# Editing an antibody Fv against a cyclic-phosphate processing Receiver domain

The target is a cyclic-phosphate processing Receiver domain-containing protein from Gammaproteobacteria.

Target (residues unprefixed): MQVYLDDERATPEGWVRVYWPDEAIALLQTGEVTRISLDHDLGDDARGTGYDVIVWIEEAVIARGFRPPQIAVHSANPAARLRMQAGIEAIARAWADRANRAG

Starting Fv (heavy chain H:, light chain L:, each numbered sequentially): VH: QVQLVQSGAEVKKPGASVKVSCKASGYTFTDSFIHWVRQAPGQGLEWIGYILVEVSYTYYNQKFKNRVTMTRDTSTSTAYMELSRLRSEDTAVYYCARKPIGKKKPGEDKIIWGQGTTLTVSS VL: DIQMTQSPSSLSASVGDRVTITCKASQSVSLRVNNYLNWYQQKPGKAPKLLIYAASSLESGVPSRFSGSGSGTDFTLTISPVQAEDFATYYCQQSLYFPLTFGAGTKLELK

Co-folded model of the target and the binder:
């Protein structure tokens, strides 16, 4: 499953469209998401941003051994892109560390 | 206008199966999750799982994983939950609930619950 | 599984009172500044009704006498002033981790 988190842009062909972090997280928890592409600004910060999804994935890798999908960012917000990219790199490091210890 | 209508009450013996239906109207059925939740008499709410209607992906609470199956029929806008190997502790009201995906129109982004289906499991 | 502990299990109030119900999660249900905590109202024989999402956001059509607050593990639902139609059972529910879990409920009764 390939998941696209965005509130405005057209969904890529063959991708499952979601609009809010809790929707993306509901799909991630199936273990069947192989790739996810994240916008940051979703139109209501009280419901969260795309960065919340990255925070969730990192915590899930560290605490529960969750296998992360491939993660891409498609936000036009430059500060958000930098912060999200740093989070993606932290997820990759956490996964590599966990896989080396026990798999 | 947006509505989930569930099938009627069921009485079953231990070891049997039950299949509850949940018919949707007034919104685009495929643009939603359907969650299933139960409530035993005098007890709180217990989440069973969900189905992502568009692609029929499911996730079950591990408590029910080997006994529950969630399906849907997009041609009739109906979701189903089947629970097998029934026990007396499965006696409860079973609810379906629609959680919309990415609705931007007012009134179409609400969580909507069905009226409930009473299941009694007794010898 | 995340346990959701509600307190009190029941309470009595008169119309016009201020009522506070608490909910404690066994681990944080917040991501950064966003809280994945809902409040539901349920009347006998009826399905639950969403009152509050994201800990403090009022669902459309819900009266402003309902309010929510809190973050992390500690959350509060306040009803002020209590009206006759508010006598019901209230549930908190976390939406961050599977399985989704509810508190055991708080029954608000007429004094």
């Amino acid at each position: 499953m390939q998941v696209y988190l965005d509130d405005e842009r057209a969904t890529p062909e063959g991708w499952v469209r979601v609009y809010w972090p809790d929707e993306a997280i509901a799909l991630l928890q199936t273990g069947e998401v192989t790739r996810i592409s994240l916008d940051h600004d979703l139109g209501d910060d009280a419901r969260g941003t795309g960065y919340d999804v990255i925070v969730w994935i990192e915590e899930a890798v560290i605490a529960r051994g969750f296998r992360p999908p491939q993660i891409a960012v498609h936000s036009a917000n430059p500060a958000a892109r930098l912060r999200m990219q740093a989070g993606i790199e932290a997820i990759a490091r956490a996964w590599a560390d966990r896989a080396n210890r026990a798999g | 206008q947006v509505q989930l209508v569930q099938s009627g009450a069921e009485v079953k013996k231990p070891g049997a199966s039950v299949k509850v239906s949940c018919k949707a109207s007034g919104y685009t059925f495929t643009d939603s999750f359907i969650h299933w939740v139960r409530q035993a008499p005098g007890q709180g709410l217990e989440w069973i799982g969900y189905i992502l209607v568009e692609v029929s992906y499911t996730y079950y609470n591990q408590k029910f994983k080997n006994r529950v199956t969630m399906t849907r029929d997009t041609s009739t806008s109906t979701a189903y939950m089947e629970l097998s190997r029934l026990r007396s502790e499965d006696t409860a009201v079973y609810y379906c609930a629609r959680k919309p995906i990415g609705k931007k129109k007012p009134g179409e982004d609400k969580i909507i619950w069905g009226q409930g289906t009473t299941l009694t499991v007794s010898s | 599984d995340i346990q959701m502990t509600q307190s009190p299990s029941s309470l009595s109030a008169s119309v016009g009172d201020r009522v506070t119900i608490t909910c404690k999660a066994s681990q944080s249900v917040s991501l950064r500044v966003n809280n994945y905590l809902n409040w539901y109202q349920q009347k006998p024989g009826k399905a639950p009704k969403l009152l509050i999402y994201a800990a403090s956001s009022l669902e459309s059509g819900v009266p402003s006498r309902f309010s929510g607050s809190g973050s992390g593990t500690d959350f509060t639902l306040t009803i002020s002033p209590v009206q006759a139609e508010d006598f019901a059972t209230y549930y908190c529910q976390q939406s961050l981790y599977f399985p989704l879990t509810f508190g055991a409920g708080t029954k608000l009764e007429l004094k």

All structures and outcomes here are computed predictions, and no binding was measured.

## CDR-H3 and the acidic helix

Problem 1. What does H:K99L, replacing lysine with leucine in CDR-H3, do to the starting design?

Solution. It is predicted to be very harmful. H:Lys99 forms a salt bridge with Asp22 on a target helix, despite lying near the positive Arg47. Leucine cannot pair with a carboxylate, and the modelled complex has no reliable arrangement.

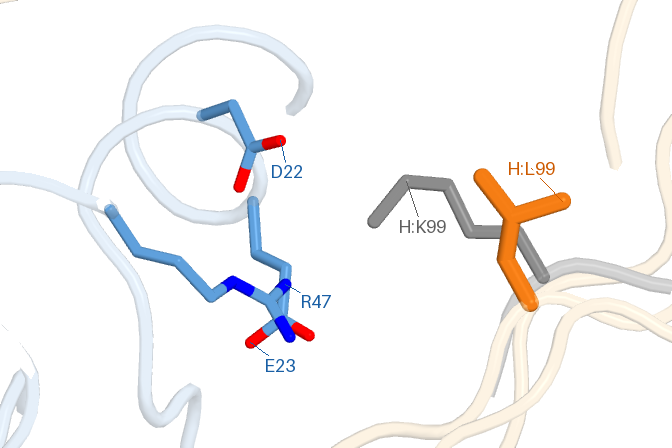
H:K99L near Asp22, Glu23 and Arg47, with the old side chain gray, the new one orange and target residues blue. Only one of the repeated predictions is pictured each time, with dashes for its possible hydrogen bonds; the discussion ignores those that don't recur across predictions.

Problem 2. How does a neutral, polar side chain fare there, in H:K99N?

Solution. This too is predicted to be very harmful, and the binder's placement is again uncertain. Asparagine can donate hydrogen bonds but cannot form the Asp22 salt bridge, which suggests that polarity alone is insufficient. The starting Fv remains the working design.

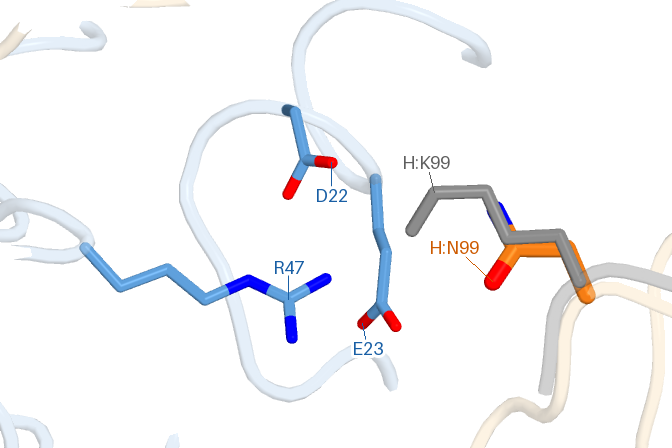
H:K99N beside Asp22, Glu23 and Arg47.

## Around the target's Ala26 helix and first strand

Problem 3. In CDR-L3, L:F98Y adds a hydroxyl to an aromatic ring. What follows?

Solution. The edit is predicted to be helpful and enters the working design. Both rings rest against Ala26 and Gln29. Backbone hydrogen bonds to Gln29 from this position and L:Leu96 disappear, as does L:Tyr97's packing against Trp56, so the contacts do not explain the gain.

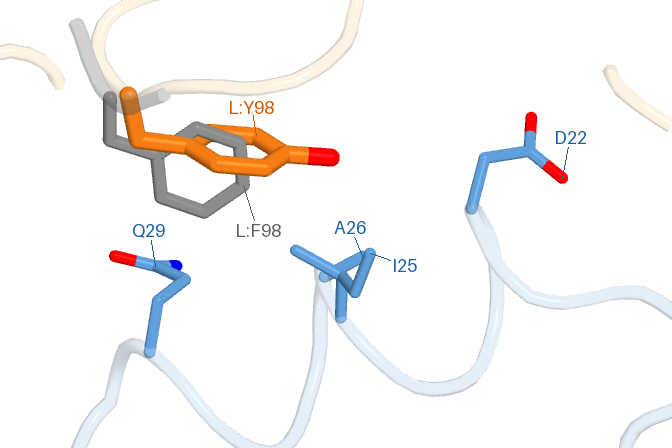
L:F98Y facing Ala26 and Gln29.

Problem 4. What if that ring grows into an indole, with L:Y98W?

Solution. Tryptophan is predicted to be harmful, so tyrosine stays. Contact with Ala26 and Gln29 persists, but L:Tyr97 no longer lies against Arg64. The extra bulk may disturb this neighbour.

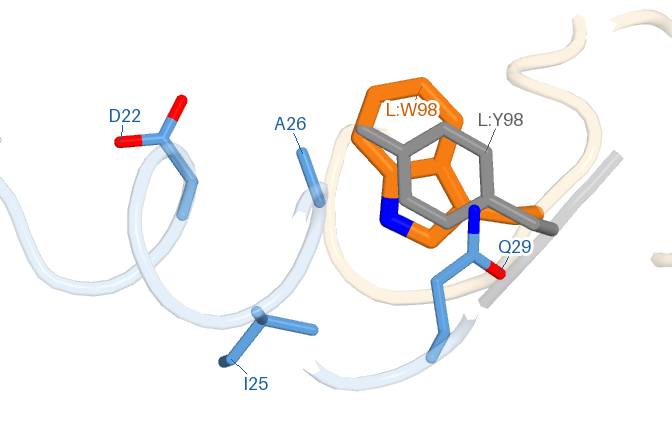
L:Y98W beside Ala26 and Gln29.

Problem 5. How does the smaller ring of H:Y57H fare in CDR-H2?

Solution. It is predicted to be harmless, with no clear gain, and is not kept. In the working design, H:Tyr57 touches Met1, Thr30 and Glu32 and hydrogen-bonds to Glu32. Histidine retains only Met1 and Thr30, while L:Tyr97 loses its Arg64 contact. The Glu32 bond appears dispensable.

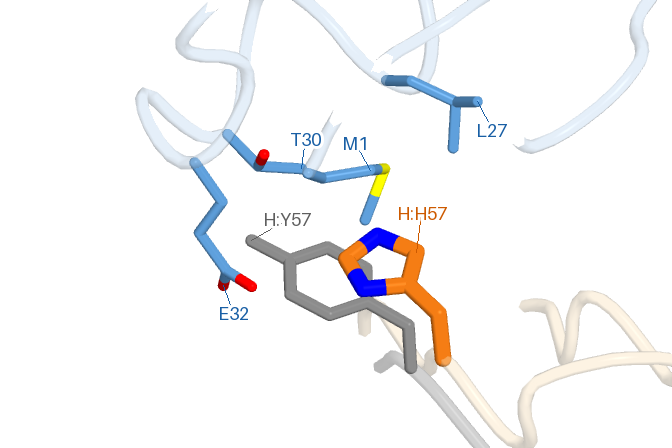
H:Y57H among Met1, Thr30 and Glu32.

Problem 6. Back in CDR-H3, what comes of reversing the charge with H:K99D?

Solution. The reversal is predicted to be harmful. H:Lys99 now forms salt bridges with Asp22 and Glu23, whereas aspartate holds no lasting target contact, probably because those acids repel it. Lysine stays.

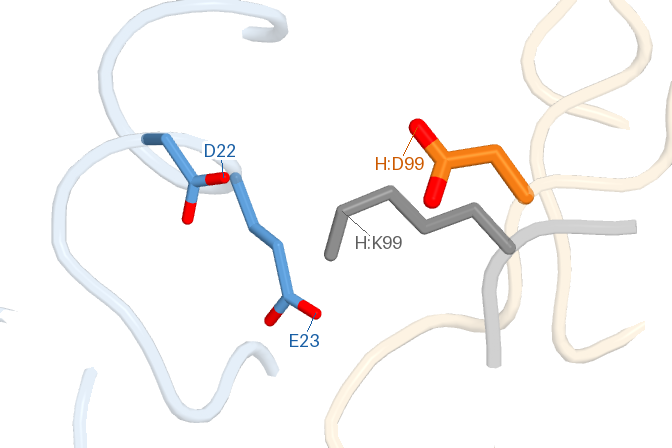
H:K99D opposite Asp22 and Glu23.

## The target's Arg47 loop, Met1 and Glu23

Problem 7. L:N34R puts a long, positive side chain into CDR-L1. What is the effect?

Solution. Predicted to be helpful, this edit is carried forward. L:Asn34 touches Gly48 and hydrogen-bonds to Asp52. Arginine instead lies against Arg47 in a target loop, despite their like charges. Flat guanidinium groups can stack, which may account for this.

Elsewhere, H:Tyr59 gains a hydrogen bond to the Gln29 backbone, H:Ile101 meets Glu23 and L:Arg32 meets Asp52, while L:Tyr36 loses its hydrogen bond to Asp52.

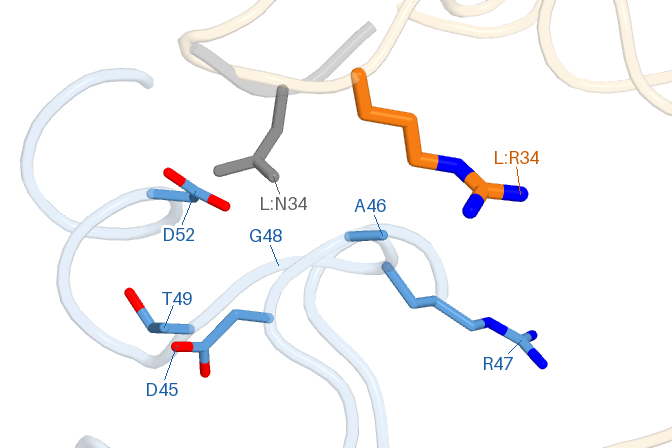
L:N34R near Arg47, Gly48 and Asp52.

Problem 8. What happens when H:Y57V replaces a CDR-H2 ring with a small, branched side chain?

Solution. Valine is predicted to be helpful and joins the working design. Like tyrosine, it packs against Met1. Meanwhile H:Phe33 leaves Leu27, and H:Tyr59 and L:Leu96 lose hydrogen bonds to Gln29. A compact hydrophobic group may fit the methionine better, though no new contact accounts for the improvement.

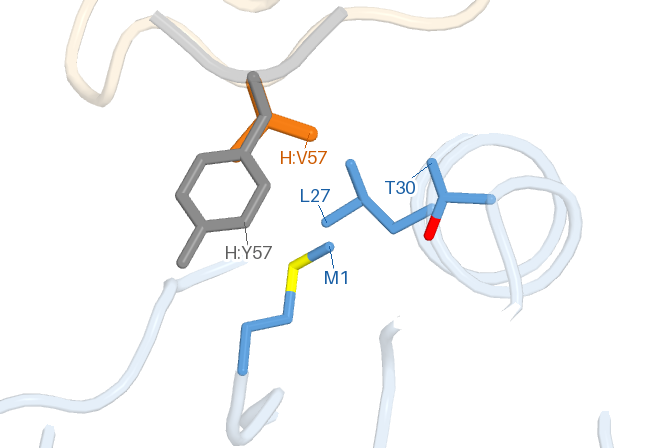
H:Y57V beside Met1, Leu27 and Thr30.

Problem 9. L:R34K keeps the positive charge in CDR-L1 but changes its shape. How does it compare?

Solution. The swap is predicted to be harmful and is dropped. Lysine hydrogen-bonds to the Arg47 backbone, and H:Phe33 regains Leu27, but the packing against Arg47 is lost while the like charges remain close. Arginine's advantage seems to involve shape rather than charge alone.

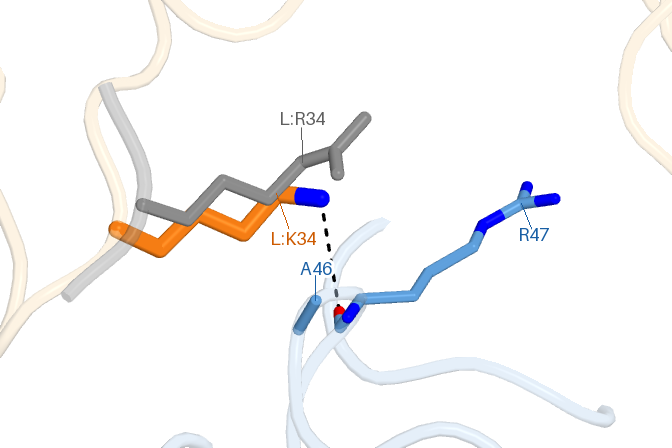
L:R34K next to Ala46 and Arg47.

Problem 10. What does trimming a carbon from CDR-H3 with H:I101V do?

Solution. The trim is predicted to be harmless, leaving the design about level. Isoleucine touches Glu23, whereas valine touches Tyr19, and H:Val57 picks up Leu27. These may be comparable trades. The working design keeps isoleucine.

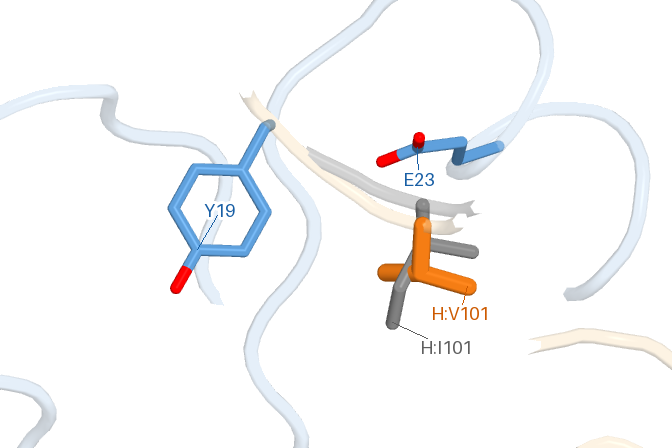
H:I101V with Tyr19 and Glu23.

Problem 11. With H:Val57 in place, what results from L:R34N, which restores the original CDR-L1?

Solution. Going back is predicted to be harmful. Asparagine recovers its Gly48 contact, both it and L:Tyr36 hydrogen-bond to Asp52, and H:Phe33 meets Leu27. These gains apparently do not offset the lost packing of L:Arg34 against Arg47 and of L:Arg32 against Asp52. Arginine stays.

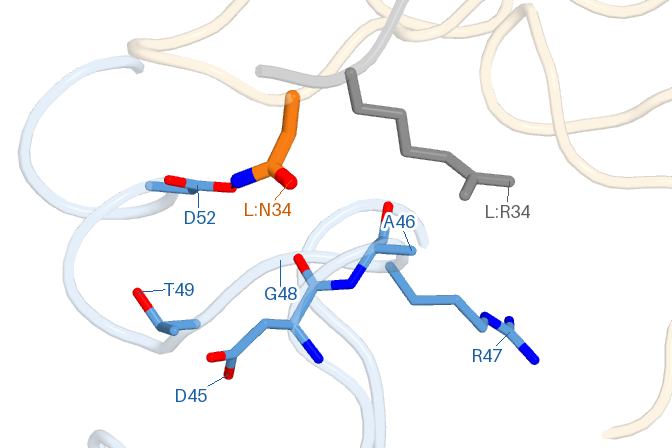
L:R34N near Arg47, Gly48 and Asp52.

## CDR-L3 and the heavy-chain loops

Problem 12. How does the design respond to L:L96Y, an aromatic replacement for leucine in CDR-L3?

Solution. Tyrosine is predicted to be harmless but no real advance, so leucine remains. L:Leu96 simply rests against Trp56. Tyrosine keeps that contact, adds backbone hydrogen bonds to Gln29 and Trp56, and both touches and hydrogen-bonds to Glu59. H:Phe33, H:Tyr59 and L:Tyr97 also gain contacts. The cost of stripping water from polar groups may cancel the benefit.

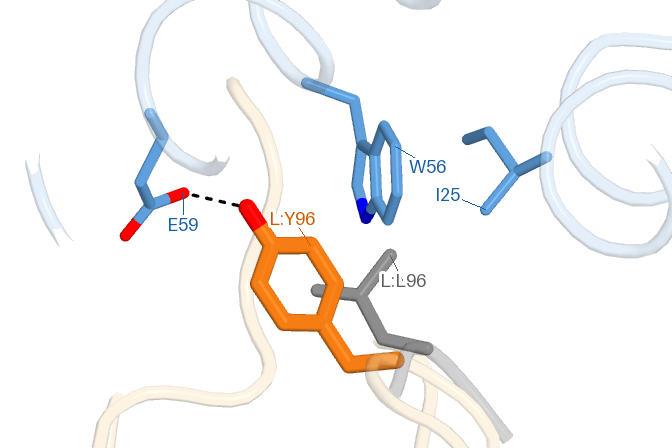
L:L96Y among Ile25, Trp56 and Glu59.

Problem 13. H:V57S puts a small, polar residue into CDR-H2. What is the outcome?

Solution. Serine is predicted to be very harmful. Where valine sits against Met1, serine only grazes Met1, Thr30 and Glu32. Gains elsewhere, including H:Lys103 against Tyr19, do not compensate. Since tyrosine, histidine and valine all reach Met1, losing that packing is a plausible cause. Valine is retained.

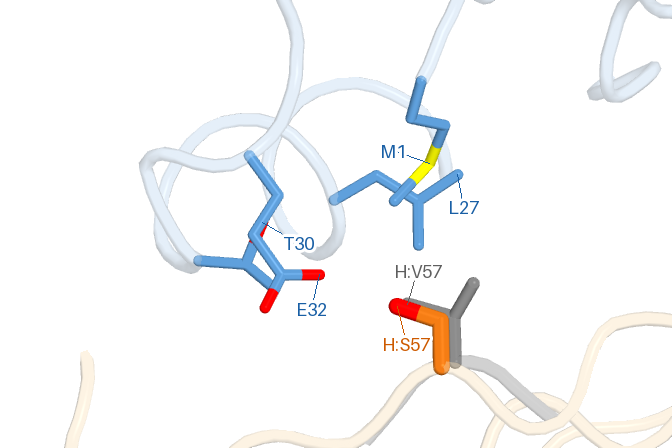
H:V57S near Met1, Thr30 and Glu32.

Problem 14. What does exchanging one positive residue for another in CDR-H3, H:K110R, bring?

Solution. The exchange is predicted to be harmless, making little difference, and is not adopted. Neither side chain engages the target consistently, which probably explains the indifference, although L:Arg34 gains a hydrogen bond to the Ala46 backbone.

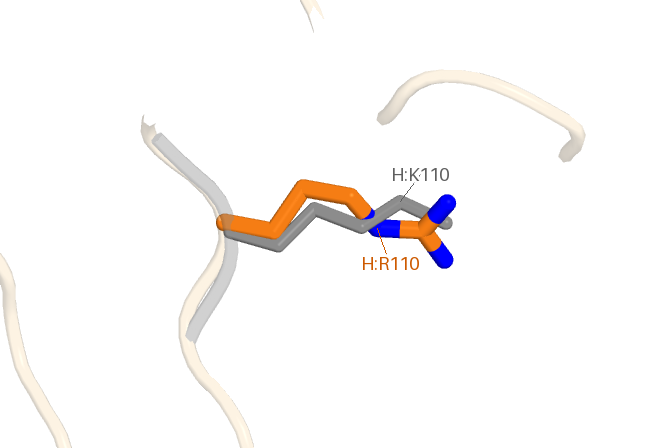
H:K110R, with no target residue close enough to draw.

Problem 15. How does an acid fare in place of a CDR-L3 ring, in L:Y97E?

Solution. This edit is predicted to be harmful, and tyrosine stays. L:Tyr97 hydrogen-bonds to Glu59 and lies against Glu59 and Arg64. Glutamate forms a salt bridge with Arg64 but loses Glu59, which may repel it. In CDR-L1, L:Leu31 shifts from Asp52 to Glu59, and L:Arg32 loses its packing and salt bridge with Asp52, so part of the cost may arise there.

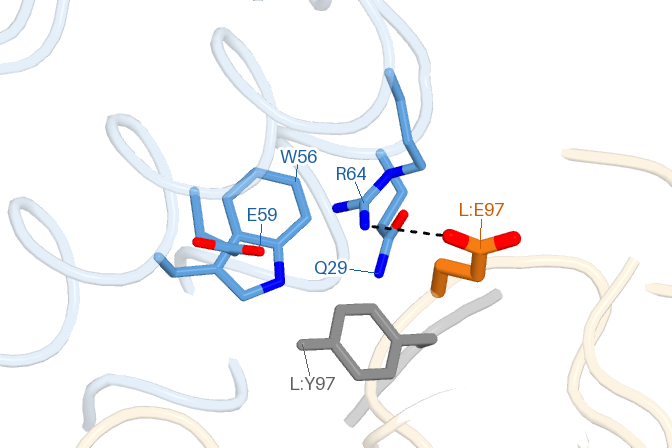
L:Y97E beside Trp56, Glu59 and Arg64.

## The whole interface

The best design carries H:Y57V/L:N34R/L:F98Y and is predicted to be far better than the start, with a confidently modelled interface.

Final Fv: VH: QVQLVQSGAEVKKPGASVKVSCKASGYTFTDSFIHWVRQAPGQGLEWIGYILVEVSVTYYNQKFKNRVTMTRDTSTSTAYMELSRLRSEDTAVYYCARKPIGKKKPGEDKIIWGQGTTLTVSS VL: DIQMTQSPSSLSASVGDRVTITCKASQSVSLRVRNYLNWYQQKPGKAPKLLIYAASSLESGVPSRFSGSGSGTDFTLTISPVQAEDFATYYCQQSLYYPLTFGAGTKLELK

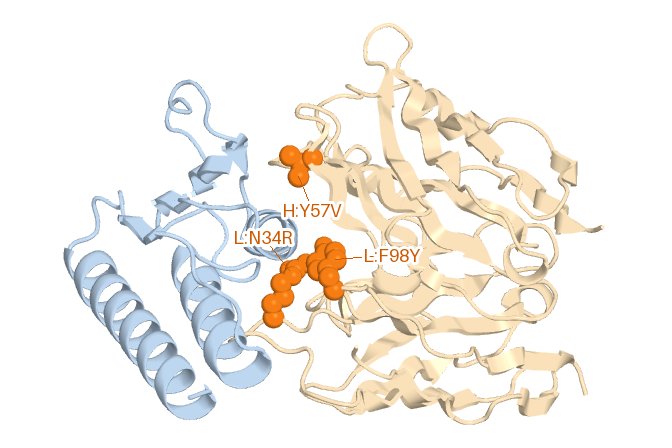
The final complex, with the target pale blue, the binder pale orange and the side chains changed by H:Y57V/L:N34R/L:F98Y as orange spheres.

The predictions favor a positive H:Lys99 facing Asp22, a compact hydrophobic H:Val57 against Met1, and the flat guanidinium of L:Arg34 alongside Arg47. In CDR-L3 they favor tyrosines: L:Tyr97 across Glu59 and Arg64, and L:Tyr98 over Ala26 and Gln29. H:Phe33, H:Tyr50, L:Leu31 and L:Arg32 also contact the target's helices but were never varied. H:Ile101, H:Lys110 and L:Leu96 each tolerate the one alternative tried.

The predictions disfavor removing or reversing the charge at H:99, serine at H:57, lysine or asparagine at L:34, glutamate at L:97 and tryptophan at L:98. On this surface, a new hydrogen bond or salt bridge needs weighing against the packing it displaces.